# Interface changes in a minibinder for Arp2/3 complex subunit 3

The target was actin-related protein 2/3 complex subunit 3.

Target sequence: MPAYHSTLNDDGGNVVCGMSVLPLKTSVKGPAPRASGSDEDIIDEAIKFFRANVLFASYVIEGPADRVIIFLTLFISQILKRMEKAGNKQSGAKIMFDLSKEKFPLPGESGWPLGGHIPAPKGRDEEDKCRNYMKQLREECCNRMLDRLYAHSEAAPDKFWMGFSKRKFMNILVR

Starting binder sequence: SDEETLELLREIYELAKEYVAKKDEEEYAIEQIKEIIEFLKLLLDLKEKGVKMSKKTIELIEEILEYAEENL

This is the structural model for those sequences.
């Protein structure tokens, strides 16, 4: 099924739970190398493609960077759902901070929403790296989404983005 | 579903009209119109890549796009 896929599927770098460990333009600590420069990273791609990709019930993975895309797409859906209760930017920042610090299931654990699309970790070292990479991705994604949702007004989150809060990526309900 | 997509597009249409009405008074309105245009072009690109869309959905996307571009 056609969808917007990562341009980074051929990176050839390290993977964790089948996900590419890609450079990130971030100061958030974690397994991803710190990217420099102005090139788009995987979080930029996920945000750019979100409103188109979220409309479709399925996504065919074309490589290990696409696994990061689907993880982030589902997480952005969760951000928008939680932000339904947001008011001004300060209240939105609190919601984002709390969400970014919530415990979350890893692939293979009870409550993991993406099934076998992202393989379970093989051993404790991969499990720890997966948890830390997902934490890093979530926290940086929250930082960027907070800025994007309040870019034009600090009084309320952007209406065009919030219009997608009820969409279900791959028919998955987020809370 | 196709009806959920049509409902979303109708909401986007109303939003586009709101920004067009504000474009001479609010600097961000032009940027928001451009974002809506970019989104609709992404949807049409998916159609060209083989995503199935109803005739009603395609027509509504094209109508909003024409409106937004004419008033940018």
């Amino acid at each position: 099924m056609p969808a917007y896929h990562s341009t980074l599927n051929d990176d050839g770098g390290n993977v964790v739970c089948g996900m590419s460990v890609l450079p990130l333009k971030t100061s958030v600590k974690g397994p991803a190398p710190r990217a420099s420069g102005s090139d788009e990273d995987i979080i930029d791609e996920a945000i750019k493609f979100f409103r188109a990709n979220v409309l479709f019930a399925s996504y065919v993975i074309e490589g290990p960077a696409d696994r990061v895309i689907i993880f982030l797409t589902l997480f952005i859906s969760q951000i928008l759902k939680r932000m339904e209760k947001a008011g001004n930017k300060q209240s939105g920042a609190k919601i984002m901070f709390d969400l970014s610090k919530e415990k979350f299931p890893l692939p293979g654990e009870s409550g993991w929403p993406l099934g076998g699309h992202i393989p379970a970790p093989k051993g404790r070292d991969e499990e720890d790296k997966c948890r830390n990479y997902m934490k890093q991705l979530r926290e940086e994604c929250c930082n960027r989404m907070l800025d994007r949702l309040y870019a034009h007004s600090e009084a309320a989150p952007d209406k065009f983005w919030m219009g997608f809060s009820k969409r279900k990526f791959m028919n998955i309900l987020v809370r | 579903s196709d009806e959920e997509t049509l409902e979303l597009l109708r909401e986007i249409y109303e939003l586009a009209k709101e920004y067009v009405a504000k474009k001479d008074e609010e600097e961000y309105a032009i940027e928001q119109i451009k974002e809506i245009i970019e989104f609709l072009k992404l949807l049409l690109d998916l159609k060209e890549k083989g995503v199935k869309m109803s005739k009603k959905t395609i027509e509504l996307i094209e109508e909003i796009l024409e409106y937004a571009e004419e008033n940018l």

Every effect reported here rests on how a predicted interface scored, so both structures and outcomes were computed, not measured.

## Round 1

Changing binder Leu8 to Trp and Ile36 to Arg was predicted to weaken binding sharply. Leu8 had rested against target Phe164 and Ile36 against target Phe160, but the variant could not be placed reliably on the target. Extra bulk or a charge probably disrupted this aromatic patch. The starting design remained the current lead.

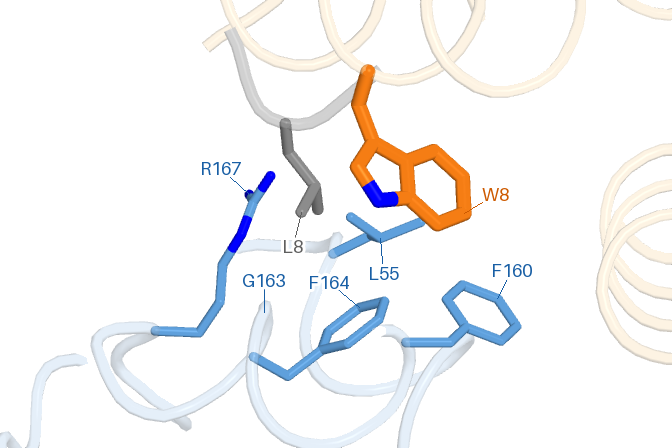
Leu8 to Trp, with the old side chain gray, the new one orange, and target residues including Phe160 and Phe164 blue. These views use one predicted model apiece and draw its polar contacts as dashes; the discussion ignores those that don't recur across predictions.

## Round 2

With Leu8 to Gln and Gln32 to Glu, the binder scored above the starting design. Gln8, in helix 1, kept the contact with target Phe164, reached Leu55 and hydrogen-bonded to the Gly163 backbone, which a leucine side chain cannot do. Glu32, in helix 2, kept its hydrogen bond to target His152 but traded the one to Asp158 for a close approach of like charges. Position 8 thus looked the likelier source of the gain, though neither change was tested alone. Both were carried forward.

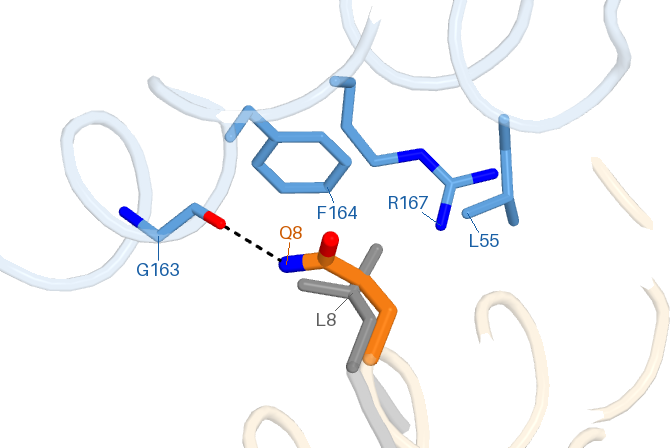
Leu8 to Gln beside target Leu55, Gly163, Phe164 and Arg167.

## Round 3

Asp45 to Asn and Met53 to Ile left predicted affinity about the same. Binder Asn45 still lay against target Tyr4 and hydrogen-bonded to it, suggesting that this contact did not need a charge. In the binder's loop, isoleucine took over methionine's hydrophobic contact with target Phe56. Neither change was kept.

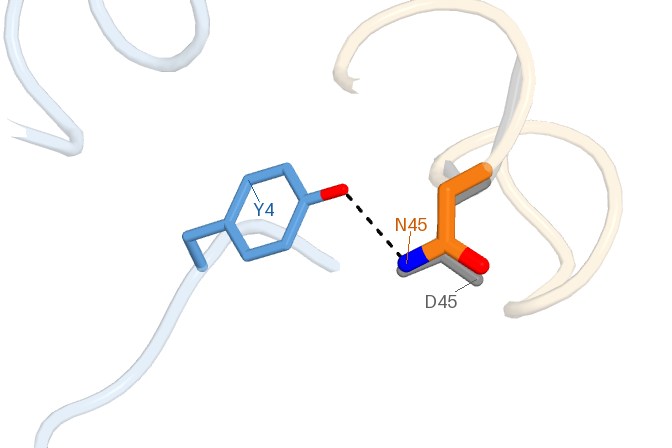
Asp45 to Asn next to target Tyr4.

## Round 4

Predicted affinity decreased steeply with Leu15 to Lys and Leu46 to Phe. Binder Lys15 still touched target Lys159 and Phe160, but brought a positive charge to a spot where binder Glu18 now lost its salt bridge to Lys159. Phe46 kept leucine's partners and added target Pro2. Charge repulsion or crowding by the ring may have outweighed that extra contact, and the pair was dropped.

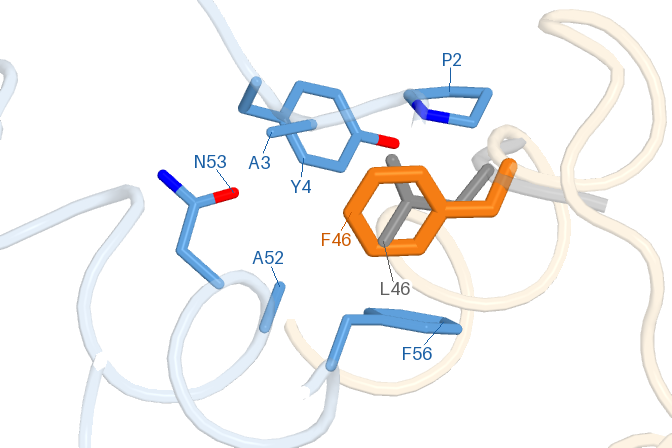
Leu46 to Phe among target Pro2, Ala3, Tyr4, Ala52 and Phe56.

## Round 5

Leu15 to Lys, paired this time with Glu38 to Arg, scored far below the current lead. Binder Lys15 lost target Phe160 and only grazed Lys159. Glu38 had merely brushed target Lys48, and Arg38 found no lasting partner. Losing leucine's hydrophobic contact seemed the likelier cause, although both changes added positive charge near target lysines.

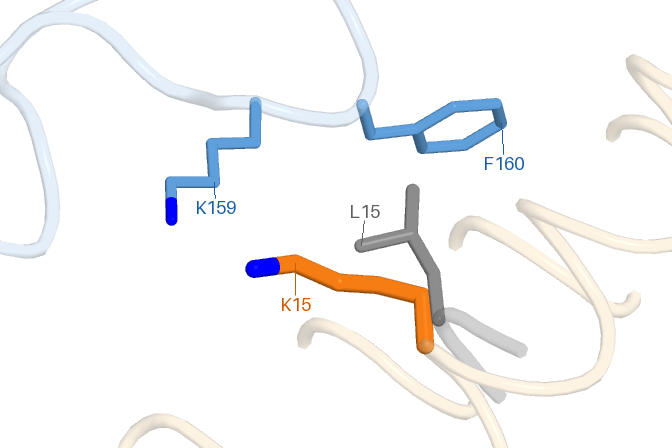
Leu15 to Lys with target Lys159 and Phe160.

## Round 6

Together, Glu18 to Arg, Glu35 to Gln and Lys52 to Pro were predicted to weaken binding. Binder Arg18 set a like charge beside target Lys159 in place of a salt bridge, while Gln35 stayed against target Phe160 but lost the bridge to Arg51. A new contact between the loop proline and target Met1 apparently did not make up for the lost charge pairing.

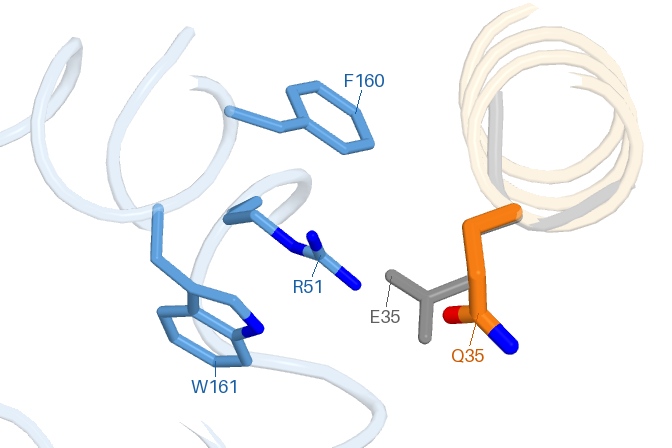
Glu35 to Gln near target Arg51, Phe160 and Trp161.

## Round 7

Ile12 to Thr, Tyr28 to Trp and Leu42 to Gln increased predicted affinity. Binder Gln42, in helix 2, preserved the packing and backbone hydrogen bond with target Tyr4, and added contact with Ala52 and a hydrogen bond to the Lys48 backbone. Trp28 lay against target His152 as tyrosine had, and the smaller Thr12 held target Phe160 but lost Phe164.

Elsewhere, salt bridges appeared from binder Glu7 to target Arg167, and from binder Glu32 and Glu35 to target Arg148. The added polar contacts plausibly explained the gain, but no single change could be credited. This variant became the current lead.

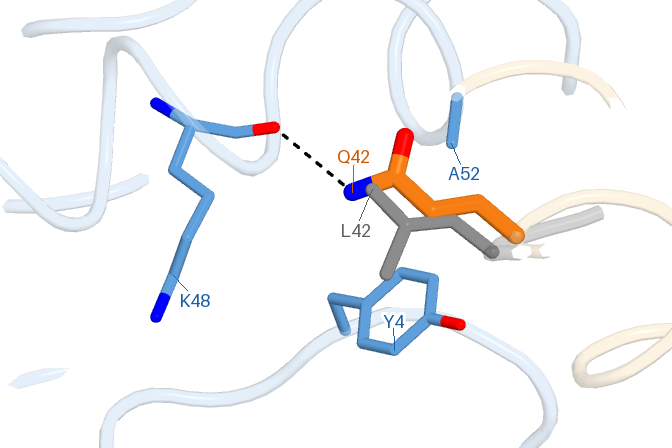
Leu42 to Gln with target Tyr4, Lys48 and Ala52.

## Round 8

A variant carrying Lys52 to Pro and Lys56 to Glu scored about level with the current lead. Binder Pro52 again met target Met1, while position 56, in helix 3, had no stable target contact with either side chain. Binder Glu32 lost its bridge to target Arg148. The changes were not adopted.

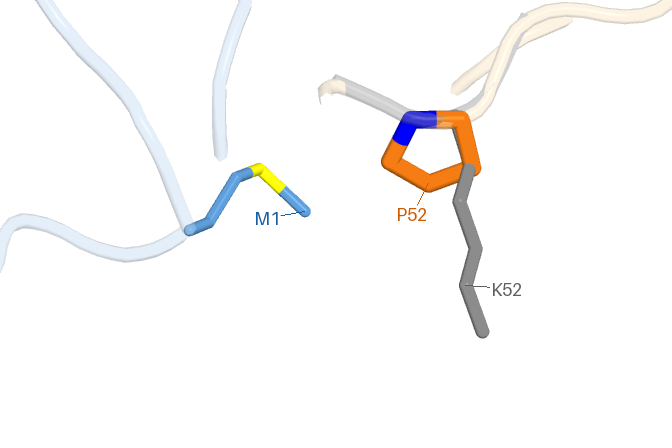
Lys52 to Pro beside target Met1.

## Round 9

Thr5 to Ile, Lys47 to Tyr and Thr57 to Ser made little difference to predicted binding and were set aside. Binder Thr5 had only skimmed target Leu55, whereas Ile5 settled against Phe56. Binder Leu46 lost its own contact with that ring, so gain and loss may have cancelled. Binder positions 47 and 57 had no consistent target partner before or after.

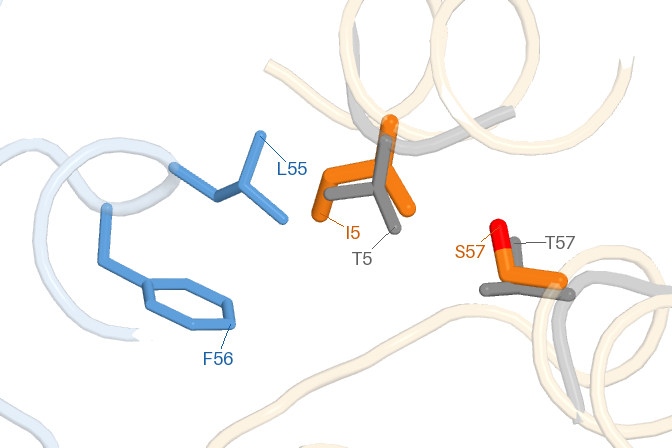
Thr5 to Ile and Thr57 to Ser, shown with target Leu55 and Phe56.

## Round 10

Combining Glu7 to Thr, Leu15 to Glu and Phe39 to Glu greatly decreased predicted affinity. No dependable binding arrangement emerged. In the current lead, Glu7 paired with target Arg167, Leu15 covered Lys159 and Phe160, and Phe39 nestled among Arg51, Leu55, Phe160 and Phe164. Burying carboxylates against such a largely hydrophobic surface was probably costly, on top of the lost salt bridge.

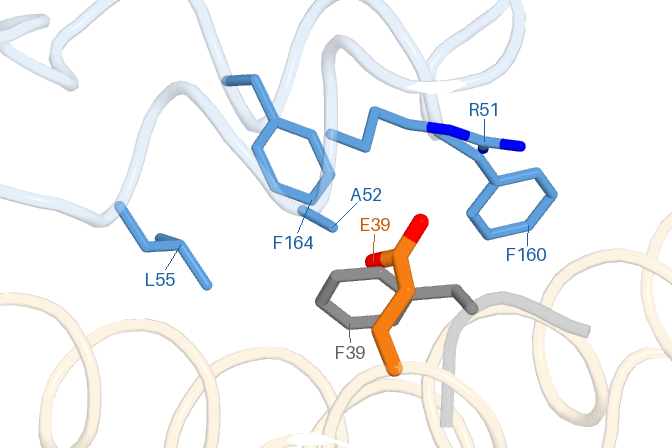
Phe39 to Glu amid target Arg51, Leu55, Phe160 and Phe164.

## Round 11

Predicted affinity held roughly steady with Thr5 to Ile and Lys52 to Pro. Binder Ile5 again reached target Phe56, and Pro52 scarcely met Met1. A salt bridge formed between binder Glu11 and target Lys166, but other contacts slipped, including the backbone hydrogen bond between binder Glu4 and target Arg167. The current lead stood.

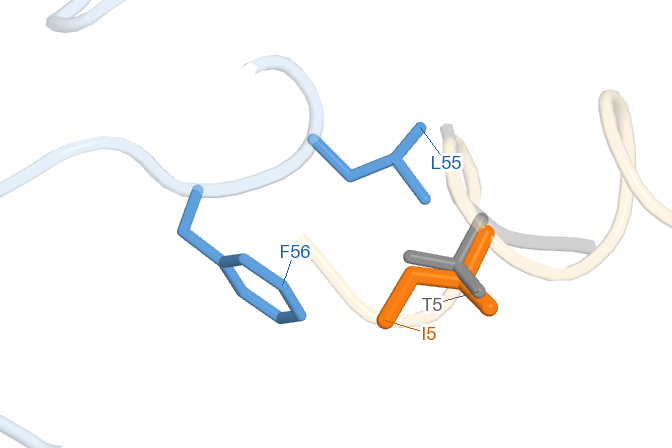
Thr5 to Ile near target Leu55 and Phe56.

## Round 12

The design with Glu7 to Tyr, Glu32 to Ser and Glu35 to Asn scored below the current lead. These binder glutamates had formed salt bridges with target Arg167, Arg148 and Arg51, and Glu32 had also hydrogen-bonded to His152. Tyr7 and Ser32 made no persistent contact, and Asn35 retained only target Phe160. The result suggested that acidic partners for the target's arginines mattered as a group.

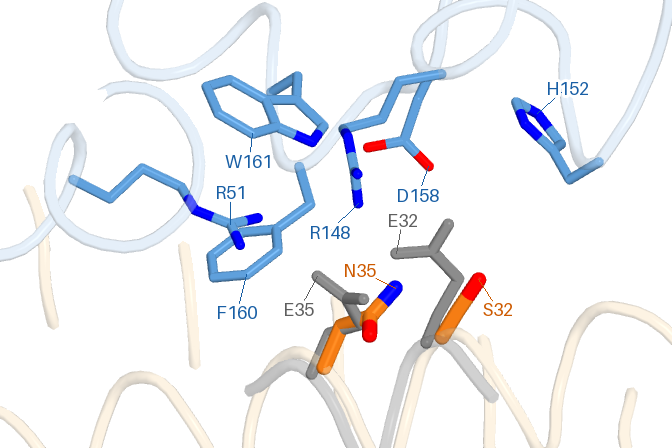
Glu35 to Asn and Glu32 to Ser with target Arg51, Arg148, His152 and Phe160.

## Round 13

Phe39 to Ser and Gln42 to Ser, both in helix 2, were predicted to weaken binding. Binder Ser39 touched only target Phe160, giving up Arg51, Leu55 and Phe164. Ser42 kept its interactions with target Tyr4 but lost Ala52 and the Lys48 backbone. Serine was probably too short to fill the space that the larger side chains had occupied.

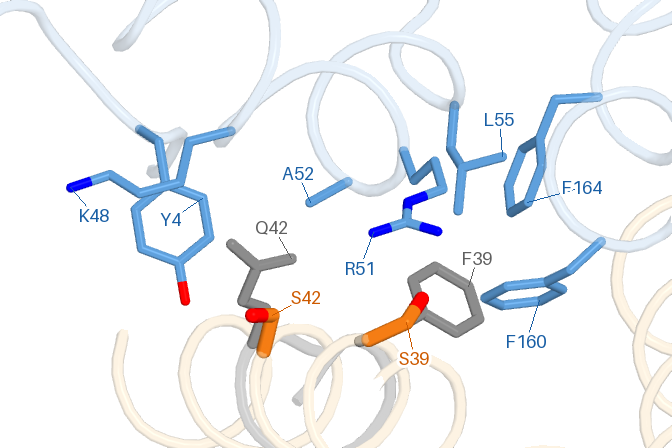
Phe39 to Ser and Gln42 to Ser with target residues including Tyr4, Lys48, Leu55 and Phe160.

## Round 14

With Glu4 to Asp, Gln8 to Phe and Leu15 to Lys, predicted affinity decreased markedly. Binder Phe8 lay against target Leu55, Phe164 and Arg167 but could not reproduce glutamine's hydrogen bonds to Gly163 and Arg167. Asp4 hardly reached target Arg167, and Lys15 lost Phe160. The salt bridges from binder Glu7 and Glu18 also disappeared, so both polar and hydrophobic losses may have contributed.

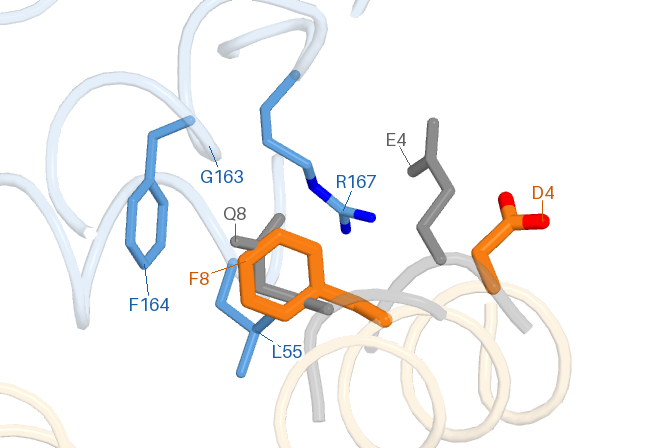
Gln8 to Phe and Glu4 to Asp beside target Leu55, Gly163, Phe164 and Arg167.

## Round 15

Lys22 to Gly and Ile58 to Val scored on a par with the current lead and were not retained. Glycine removed a binder positive charge near target Lys159. That repulsion may have been mild, or glycine's poor fit to a helix may have offset the relief. Binder position 58, in helix 3, stayed out of the interface.

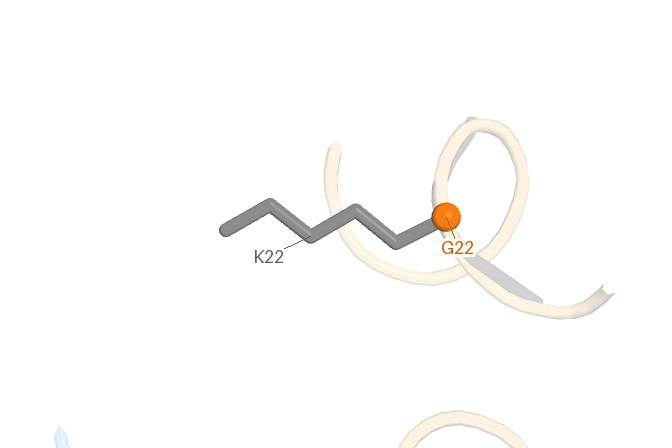
Lys22 to Gly, with no target residue near enough to be drawn.

## Round 16

Binding was predicted to weaken with Gln8 to His and Glu32 to Tyr. Binder His8 kept target Phe164 and a hydrogen bond to Arg167, but lost Leu55 and the Gly163 backbone. Tyr32 leaned on target His152 and Asp158 without glutamate's hydrogen bond or salt bridge. Binder Glu7 and Glu35 also lost their bridges to target Arg167 and Arg148. Ring contacts seemed a poor exchange for these polar interactions.

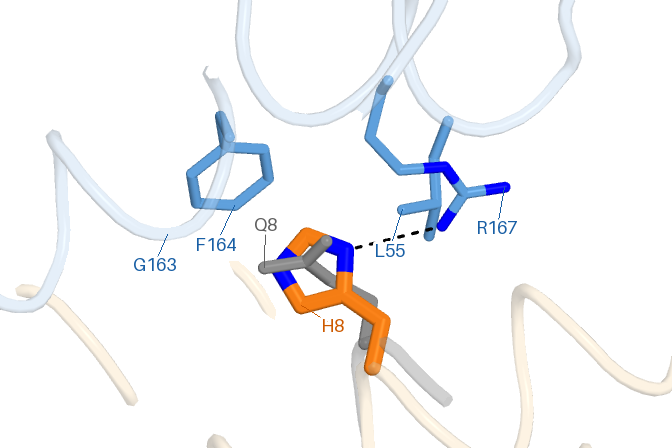
Gln8 to His among target Leu55, Gly163, Phe164 and Arg167.

## Round 17

Glu18 to Asp, Ile36 to Phe and Gln42 to Trp scored far below the current lead. The shorter binder Asp18 no longer bridged to target Lys159, suggesting that reach mattered as well as charge. Phe36 still met target Phe160, while Trp42 touched Tyr4 but lost the hydrogen bonds made at that position. The larger rings may have shifted helix 2, since its bridges to target Arg148 also broke.

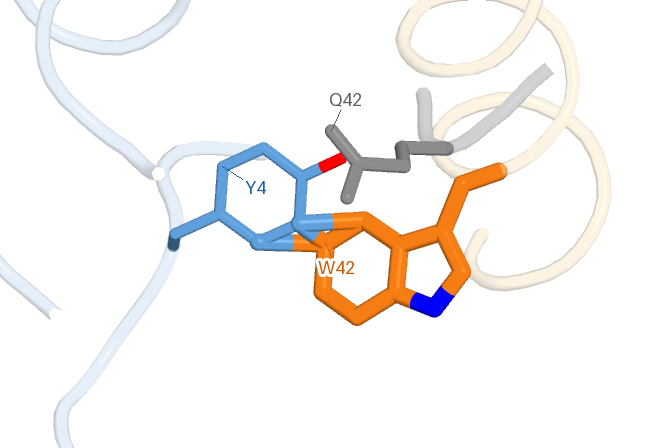
Gln42 to Trp beside target Tyr4, with the old binder superimposed on the new pose.

## Round 18

Gln8 to Glu, Gln42 to Arg and Leu43 to Phe brought a large decrease in predicted affinity. Binder Glu8 gained a salt bridge to target Arg167 but lost the Gly163 backbone bond, perhaps because a carboxylate cannot donate hydrogen bonds. Arg42 placed a like charge beside target Lys48 instead of bonding to its backbone. Phe43 kept target Ala52, Leu55 and Phe56, so its contacts revealed nothing about its share of the loss.

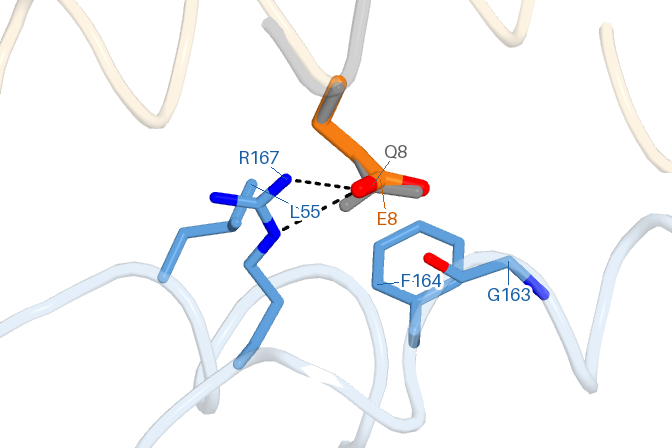
Gln8 to Glu with target Leu55, Gly163, Phe164 and Arg167.

## Final design

The best design came from round 7 and scored far above the start. It carried Leu8 to Gln, Ile12 to Thr, Tyr28 to Trp, Gln32 to Glu and Leu42 to Gln, and its interface was predicted with confidence.

Final binder sequence: SDEETLEQLRETYELAKEYVAKKDEEEWAIEEIKEIIEFLKQLLDLKEKGVKMSKKTIELIEEILEYAEENL

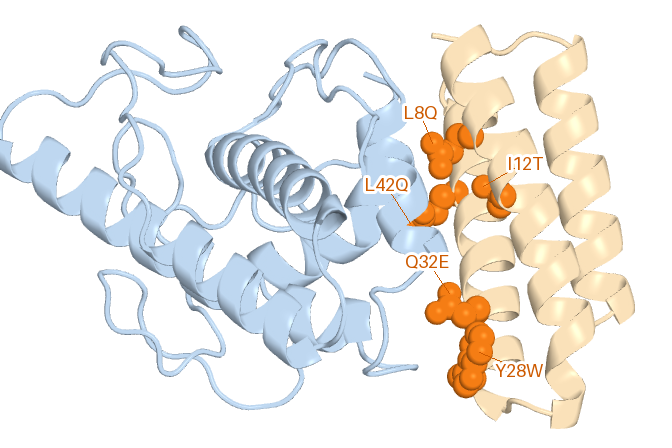
The whole final complex, with the target pale blue, the binder pale orange and side chains that differ from the start as orange spheres.

## What the target wants from a binder

The predictions favored a hydrophobic center built from binder helices 1 and 2. Phe39 lay against target Leu55, Phe160 and Phe164, with Leu15 and Ile36 also covering Phe160, and Leu43 and Leu46 meeting target Phe56. An aromatic residue at binder position 28 rested on target His152.

Around that center, they favored glutamine at binder positions 8 and 42, where it could both pack and hydrogen-bond to the target backbone. Glutamates at binder positions 7, 18, 32 and 35 matched the target's basic rim of Arg167, Lys159, Arg148 and Arg51.

Lower-scoring designs put charges at binder positions 15, 36 or 39, shrank Phe39, removed or shortened the rim glutamates, replaced either glutamine, or swapped aliphatic contact residues for larger rings. Because changes always came in combination, these cautions are inferences. Changes at positions 5 and 45, in the loop and in helix 3 showed no clear predicted benefit.